# A nanobody against a VRR-NUC domain protein

The target, a VRR-NUC domain protein from Lactobacillales: MLPEKKVENEIKKYLDHIGAYHIKIHGSAFMPAGTPDILACVKGVFVGIEVKKPKGGRVSDLQKLKIKQIEQAGGIGIVANDVLVVQERFEREHLV

The starting nanobody: QVQLVESGGGLVQAGGSLRLSCAASGSGFTILAMGWYRQAPGKQRELVAAIYSETNIKYGDFVKGRFTISRGNAKNTVYLQMNSLSVEDTAVYYCAALVLLETREIPDYWGQGTQVTVSS

The two are predicted to dock like this:
Amino acid sequence: MLPEKKVENEIKKYLDHIGAYHIKIHGSAFMPAGTPDILACVKGVFVGIEVKKPKGGRVSDLQKLKIKQIEQAGGIGIVANDVLVVQERFEREHLV
Amino acid sequence: QVQLVESGGGLVQAGGSLRLSCAASGSGFTILAMGWYRQAPGKQRELVAAIYSETNIKYGDFVKGRFTISRGNAKNTVYLQMNSLSVEDTAVYYCAALVLLETREIPDYWGQGTQVTVSS
């Protein structure tokens, strides 16, 4: 199992635990470039999560742009190399 | 799993027409979009046409009105009508589908590709 997949699985388990609806986005010829790996609805808030391996993950310019666009629209964009990044952000936003 | 089965490729004279078909089979999925990509030797794969809905269709710039994408009544089948073919259209044409799985994943699926060869 790839390190990034381990992080992804931990995030999915956490999202299930808090009752969030979520879907996994694979690289897609039909989707806009830079779409986050996981899209979720958390207490009615749109959340995009870009998953990175624990060390050495890179964020592309398109990924940064999509996260900014989500934030500008009132959603939450996260780059996460650890499930704790997601947990701490949701606590800060009072979603949990 | 989703399987995409393509048909309709082959050899055609310049100026001629071909109709490509692709059917998705399997269970436990919802088709979100279907389309065609092509790849010629020494070139990158490029969009030919994608259909997301009856009112949301995209074509590659090179199509210039010569090709038409459509869906079958059951919505698991896509067609590509290719008219006014030229030698530059010679490529492997790939059917692709964007699907929502019951696992809440949204992957692409791809056919094996079908060769279209346009002779002068």
């Amino acid at each position: 199992m790839l390190p990034e997949k381990k992080v992804e699985n931990e995030i999915k388990k956490y999202l299930d635990h808090i009752g969030a609806y979520h879907i996994k986005i694979h690289g897609s010829a039909f989707m806009p470039a830079g779409t986050p790996d996981i899209l979720a609805c958390v207490k009615g808030v749109f959340v995009g999560i870009e998953v990175k391996k624990p060390k050495g993950g890179r964020v592309s310019d398109l990924q940064k742009l999509k996260i900014k666009q989500i934030e500008q629209a009132g959603g939450i964009g996260i780059v996460a190399n650890d499930v704790l990044v997601v947990q701490e952000r949701f606590e800060r936003e009072h979603l949990v | 799993q989703v399987q995409l089965v393509e048909s309709g490729g082959g050899l055609v004279q310049a100026g001629g027409s071909l109709r490509l078909s692709c059917a998705a089979s399997g269970s436990g999925f919802t088709i979100l979009a279907m389309g065609w990509y092509r790849q010629a030797p020494g070139k990158q794969r490029e969009l030919v046409a994608a259909i997301y809905s009856e009112t949301n269709i995209k074509y590659g710039d090179f199509v210039k009105g010569r090709f038409t994408i459509s869906r079958g009544n059951a919505k698991n089948t896509v067609y590509l009508q290719m008219n006014s073919l030229s030698v530059e259209d010679t490529a492997v044409y790939y059917c692709a589908a964007l699907v929502l799985l019951e696992t809440r994943e949204i992957p692409d699926y791809w056919g094996q590709g079908t060769q279209v060869t346009v002779s002068s």

The site comprised target Lys12 and Asp16 on a helix, a strand from Tyr21 to His26, and a loop from Gly27 to Met31. The nanobody's CDR3 ran along the strand, while side chains from all three CDRs surrounded target Phe30.

All structures and outcomes described here were predicted by computation, and none was measured. Numbering is sequential along each chain and follows no antibody scheme. Every substitution was made in the parent sequence, meaning the best nanobody so far.

## The Phe30 pocket and the neighbouring strand

The first design changed alanine 33 to tryptophan, tyrosine 52 to isoleucine and alanine 96 to glycine. All three original residues touched target Phe30, and the tyrosine also hydrogen-bonded to its backbone. The design ranked far worse, with no reliable binding geometry. Tryptophan may have crowded the pocket, but the effects could not be separated.

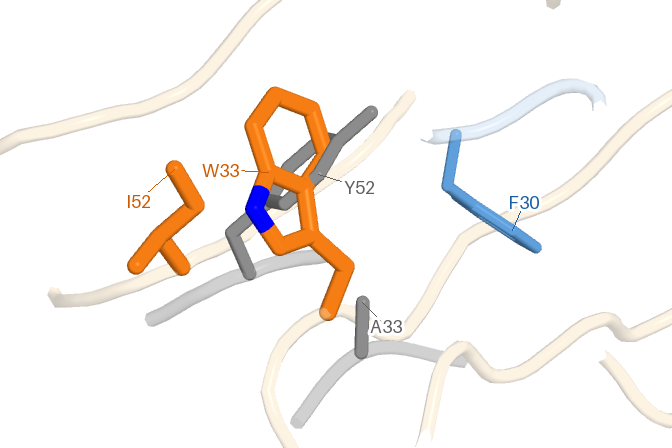
Alanine 33 to tryptophan and tyrosine 52 to isoleucine beside target Phe30, with old side chains gray, new ones orange and target residues blue. Dashes in these pictures mark polar contacts in a single prediction; some don't hold up in repeat predictions, and the text doesn't count them.

Alanine 96 to isoleucine was combined with glutamate 105 to histidine and proline 107 to asparagine. On the target, the alanine had touched Phe30 and the proline His26, while the glutamate formed a salt bridge with Lys12 and lay against Lys24 and His26. The ranking hardly moved, and the parent sequence was kept. Nanobody His105 and the Ile106 backbone gained hydrogen bonds to target His26, perhaps offsetting the lost salt bridge and reduced packing on the target loop.

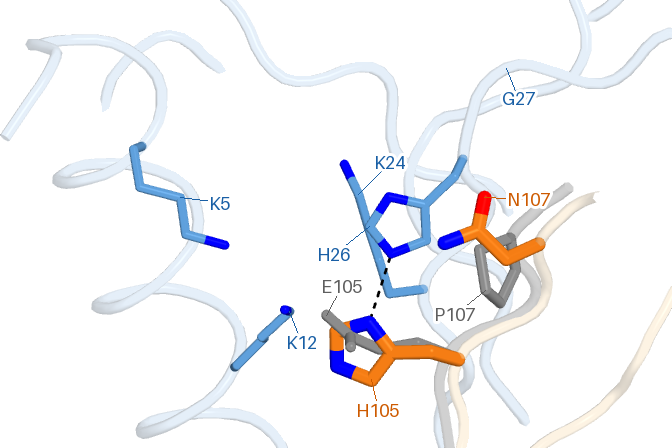
Glutamate 105 to histidine and proline 107 to asparagine near target Lys12, Lys24 and His26.

Isoleucine 106 to arginine replaced a residue that rested on target Ile23 and paired with the backbone of target Lys24. This design underperformed badly in silico and could not be placed with confidence. A long, charged side chain probably suited this nonpolar patch poorly.

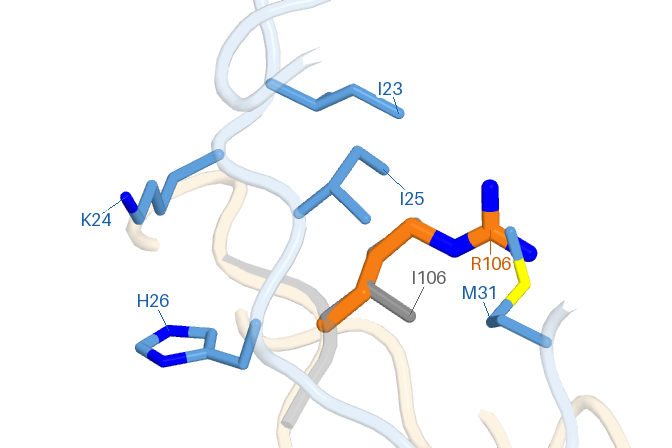
Isoleucine 106 to arginine beside target Ile23, Lys24 and Ile25.

## The charged residues of the helix

Glutamate 105 to aspartate shortened the side chain that reached target Lys12, Lys24 and His26. The design ranked better and became the parent sequence. Nanobody Asp105 kept those contacts and added a hydrogen bond to target His26, suggesting that the shorter chain positioned its carboxylate more favorably.

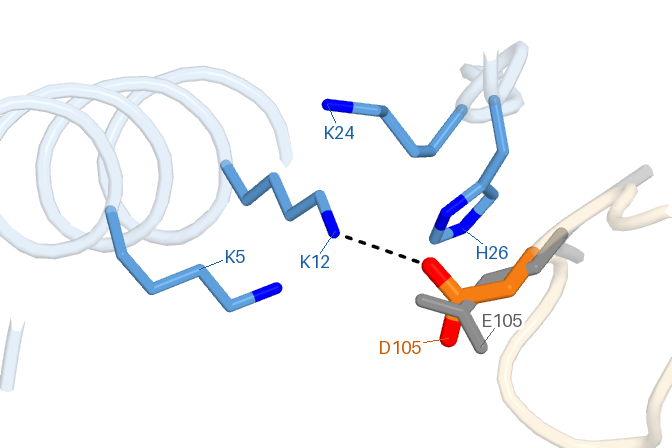
Glutamate 105 to aspartate among target Lys12, Lys24 and His26.

Next came arginine 104 to glycine. The arginine had formed a salt bridge with target Asp16, lain across target Tyr21, His22 and Ile23, and paired with the backbone of target Lys24. The design ranked far worse, and no dependable complex emerged. Glycine offered neither charge nor packing surface, and its flexibility may also have loosened the strand pairing.

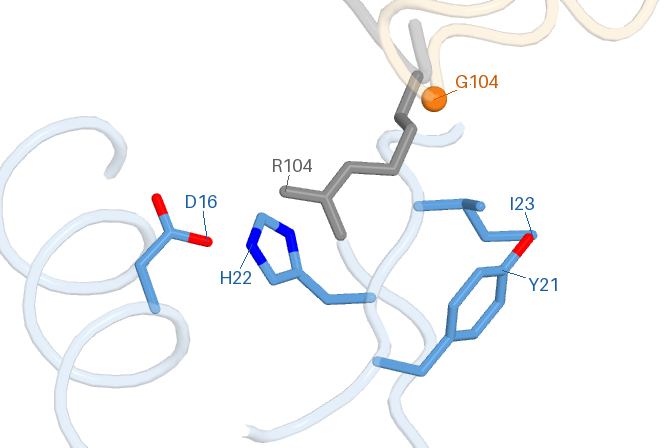
Arginine 104 to glycine near target Asp16, Tyr21 and Ile23.

## The loop around Phe30

Methionine 34 to isoleucine, leucine 98 to valine and aspartate 108 to asparagine were made together. The methionine had only grazed target Phe30, whereas the other two packed against it; the aspartate also hydrogen-bonded to target Ser28 and the Ala29 backbone. The result was a far worse ranking and an uncertain placement. A looser grip on the loop was plausible, though this design isolated no single cause.

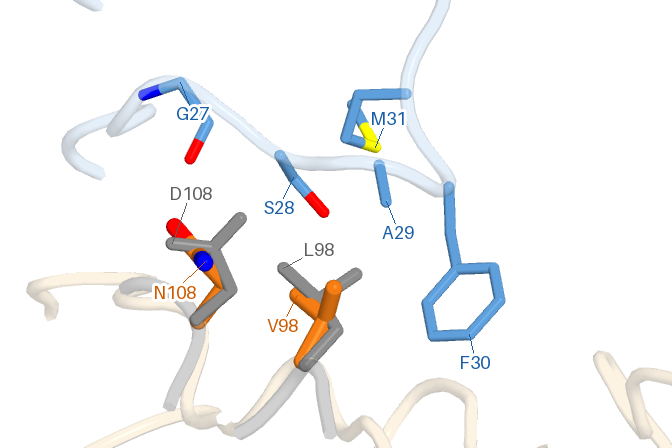
Aspartate 108 to asparagine and leucine 98 to valine beside target Ser28, Ala29 and Phe30.

Alanine 50 to lysine altered another neighbour of target Phe30. In silico, the design underperformed by a wide margin, yielding no trustworthy pose. A position suited to a methyl group probably could not accommodate lysine's length and charge.

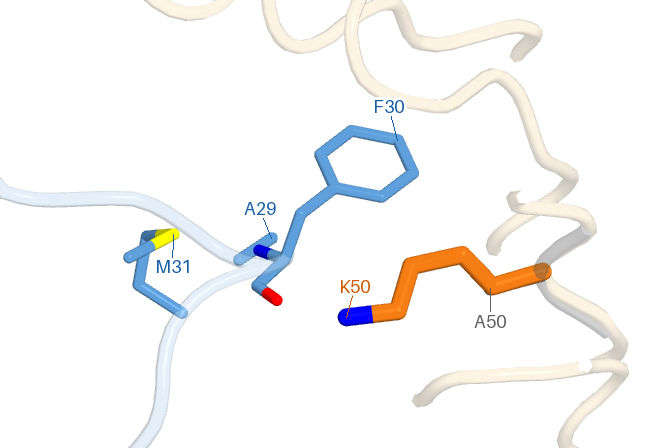
Alanine 50 to lysine, overlaid on the parent's pose, near target Ala29, Phe30 and Met31.

## CDR3 along the target strand

Proline 107, which lay against target His26, was changed to glutamine. This design outperformed the parent sequence in silico and replaced it. Glutamine kept the contact, while nanobody Ile106 lost its packing on target Ile23. These contacts did not explain the gain, although removing proline's ring may have let the backbone settle along the strand.

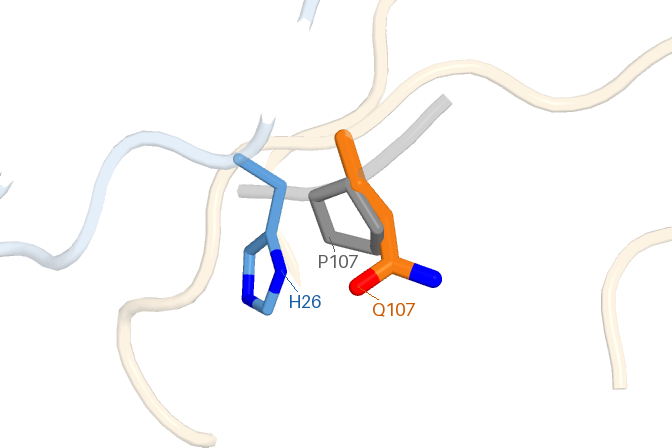
Proline 107 to glutamine beside target His26.

The following design changed isoleucine 31 to valine, serine 53 to threonine and isoleucine 106 to valine. Only the third position had steady target contacts, by now packing on Ile25 and pairing with the backbones of Lys24 and His26. The design ranked better, and all three substitutions were carried forward. Nanobody Val106 kept the pairing and touched both target Ile23 and Ile25. A closer fit was a possible reason, but the other substitutions, still without steady contacts, could have helped indirectly.

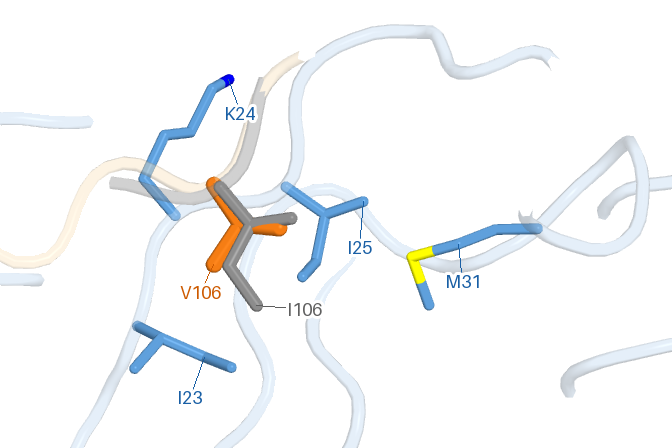
Isoleucine 106 to valine beside target Ile23, Lys24 and Ile25.

## The CDR3 wall of the pocket

Leucine 98 to valine was then tried alone, where the leucine touched target Phe30 and Met31. It ranked far worse. Valine retained only the Phe30 contact, and although nanobody Tyr37 and Leu47 now met that ring, nanobody Asp108 lost both its packing there and its hydrogen bond to target Ser28. The shorter side chain apparently let the loop shift.

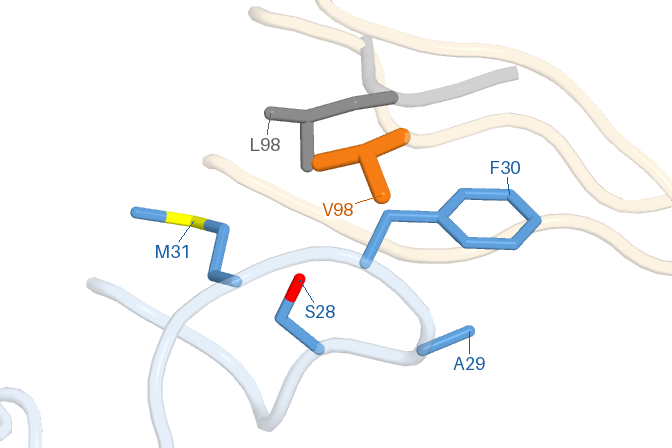
Leucine 98 to valine near target Ser28, Phe30 and Met31.

Alanine 96 to methionine lengthened a side chain touching target Phe30. The design underperformed heavily in silico. Methionine reached target Ala29 as well as Phe30, but nanobody Tyr37 lost its hydrogen bond to the loop, and nanobody Asp108 and Trp110 lost packing there. The added bulk seemed to displace the loop from its other partners.

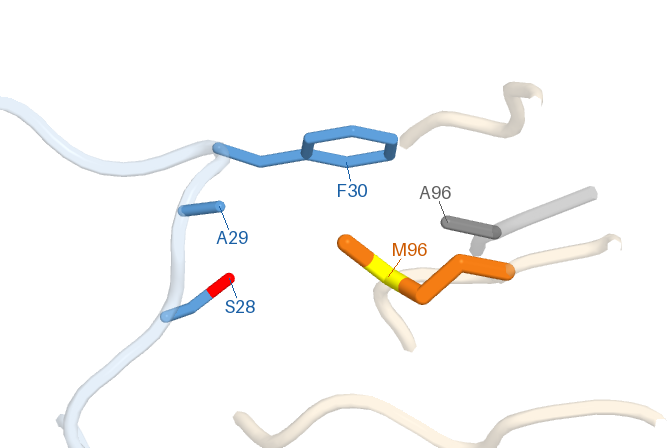
Alanine 96 to methionine beside target Ala29 and Phe30.

Glycine 35 to phenylalanine accompanied alanine 96 to valine and aspartate 108 to arginine. The glycine had brushed target Phe30, the alanine had packed against it, and the aspartate had engaged target Ser28 through Phe30. This combination ranked far worse and lacked a reliable pose. Crowding, charge reversal or both could have been responsible.

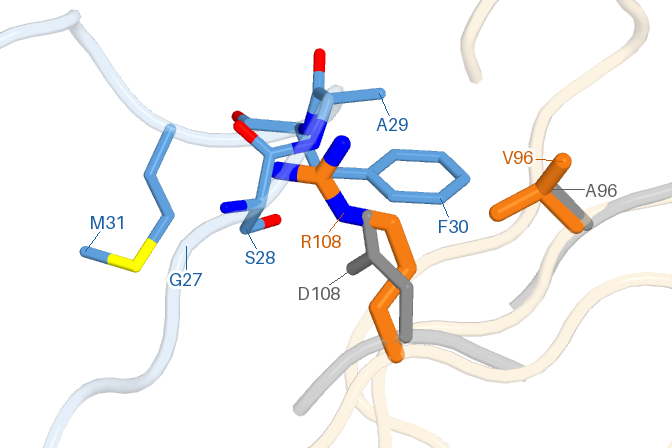
Aspartate 108 to arginine and alanine 96 to valine, overlaid on the parent's pose, near target Ser28, Ala29 and Phe30.

## Across helix, strand and loop

Another design changed alanine 96 to methionine, arginine 104 to lysine and aspartate 105 to tyrosine. On the target, the alanine had contacted Phe30, the arginine Asp16 and the strand, and the aspartate His26. The ranking was far worse, and the binding geometry was unresolved. Because the methionine had been costly alone, the result revealed little about the other two substitutions.

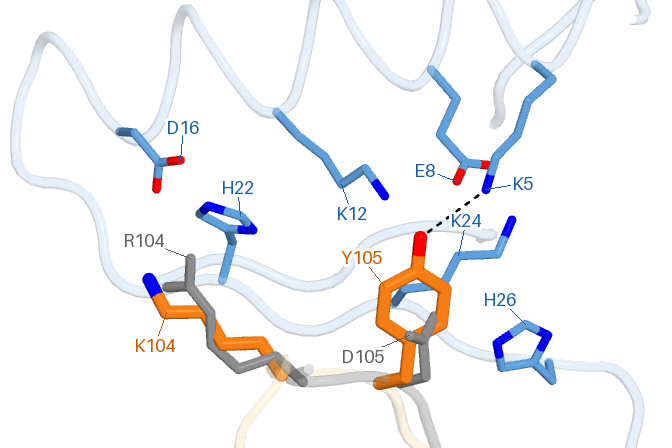
Arginine 104 to lysine and aspartate 105 to tyrosine near target Lys12, Asp16 and His26.

Leucine 98 to alanine was joined by arginine 104 to glycine and glutamine 107 to proline. The leucine had touched target Phe30 and Met31, the arginine target Asp16 and the strand, and the glutamine target His26. The design greatly underperformed in silico, with no convincing placement. This agreed with earlier designs, in which shortening the leucine, removing the arginine and having proline here were each disfavored.

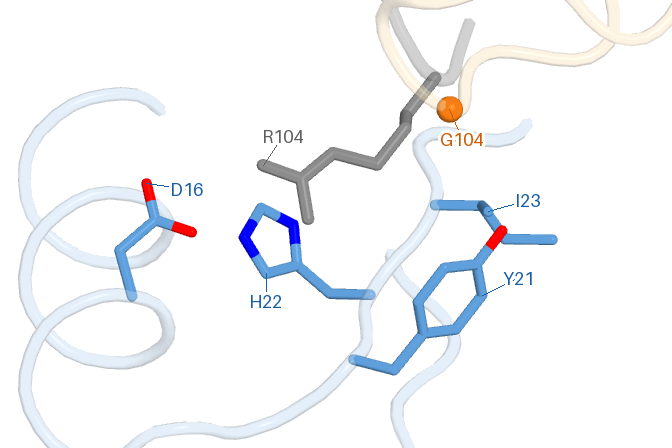
Arginine 104 to glycine, overlaid on the parent's pose, near target Asp16, Tyr21 and Ile23.

Threonine 30 to serine, valine 106 to isoleucine and glutamine 107 to tyrosine followed. The threonine had no lasting target contact, the valine lay on target Ile23 and Ile25, and the glutamine on target His26. The design ranked worse. Tyrosine kept the His26 contact, but isoleucine missed target Ile23. Nanobody Asp105 regained its salt bridge to target Lys12, while nanobody Asp108 traded its hold on target Ser28 and Phe30 for contacts with Gly27 and the Ser28 backbone. The larger side chains may have shifted CDR3.

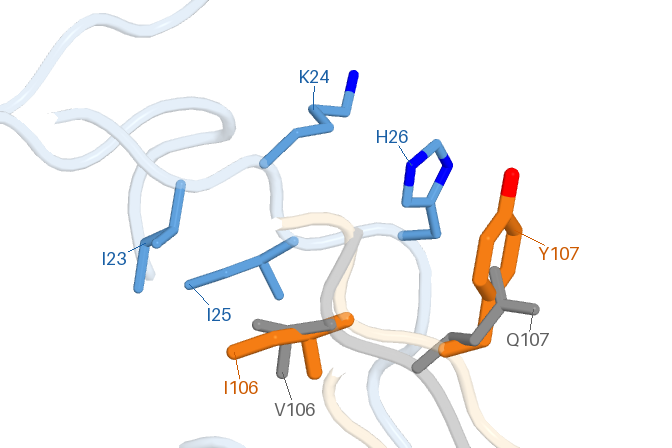
Valine 106 to isoleucine and glutamine 107 to tyrosine along target Ile23 through His26.

## The residues flanking Phe30

Tyrosine 52 to phenylalanine removed the hydroxyl from a residue that packed against target Phe30 and hydrogen-bonded to its backbone. The design ranked about level with the parent sequence, which was retained. Packing survived without the hydrogen bond, suggesting that the ring made the main contribution.

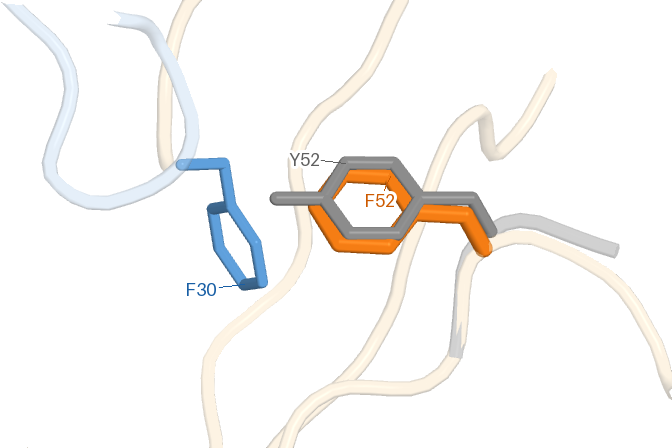
Tyrosine 52 to phenylalanine beside target Phe30.

Methionine 34 to histidine was combined with alanine 96 to valine and alanine 97 to arginine. Nanobody Ala96 had packed against target Phe30, which the other two scarcely reached. This design underperformed in silico. Those contacts persisted, and nanobody Gln107 gained a hydrogen bond to target His26, but nanobody Leu98 lost target Met31. Together, the substitutions may have distorted the pocket.

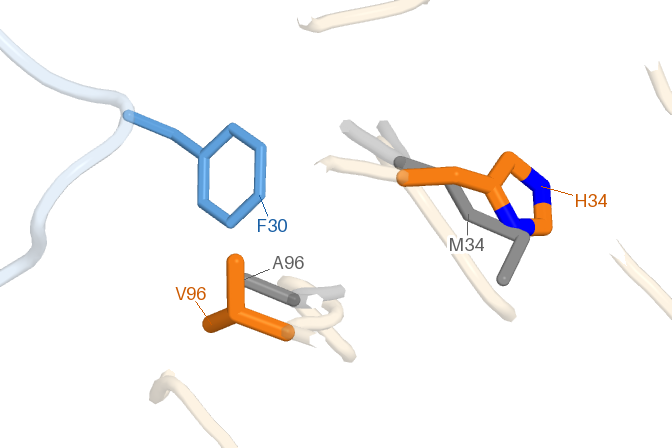
Alanine 96 to valine and methionine 34 to histidine near target Phe30.

## The interface as a whole

The best design overall was: QVQLVESGGGLVQAGGSLRLSCAASGSGFTVLAMGWYRQAPGKQRELVAAIYTETNIKYGDFVKGRFTISRGNAKNTVYLQMNSLSVEDTAVYYCAALVLLETRDVQDYWGQGTQVTVSS

It carried isoleucine 31 to valine, serine 53 to threonine, glutamate 105 to aspartate, isoleucine 106 to valine and proline 107 to glutamine. It ranked far better than the starting nanobody, and its interface was predicted with confidence.

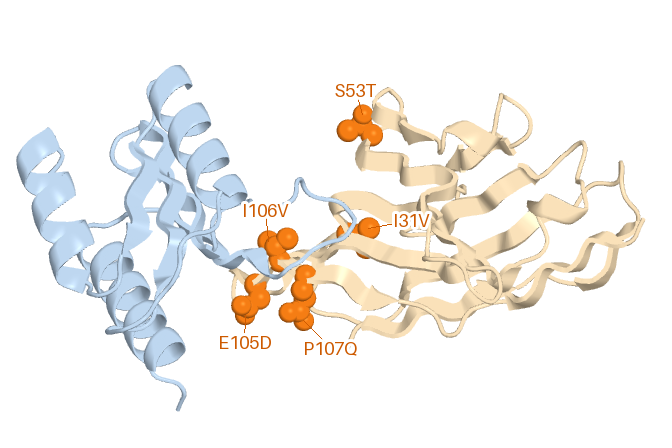
The final complex, with the target pale blue, the nanobody pale orange and side chains that differ from the start as orange spheres.

Along the target strand, the predictions favored backbone pairing through nanobody positions 104 and 106. They preferred arginine at 104, reaching target Asp16, and a compact nonpolar residue at 106, where valine covered target Ile23 and Ile25. Beside target His26, aspartate was preferred to glutamate at 105 and glutamine to proline at 107. A salt bridge to target Lys12 appeared dispensable, since the best design lacked it.

Around target Phe30, the predictions favored a pocket of small residues at nanobody positions 33, 50 and 96, an aromatic ring at 52 and leucine at 98, with nanobody Tyr37, Asp108 and Trp110 securing the adjoining loop. Position 96 had some latitude, accepting isoleucine in one combination. The clearest choices to avoid, each tested alone, were lysine at 50, methionine at 96, valine at 98, glycine at 104 and arginine at 106.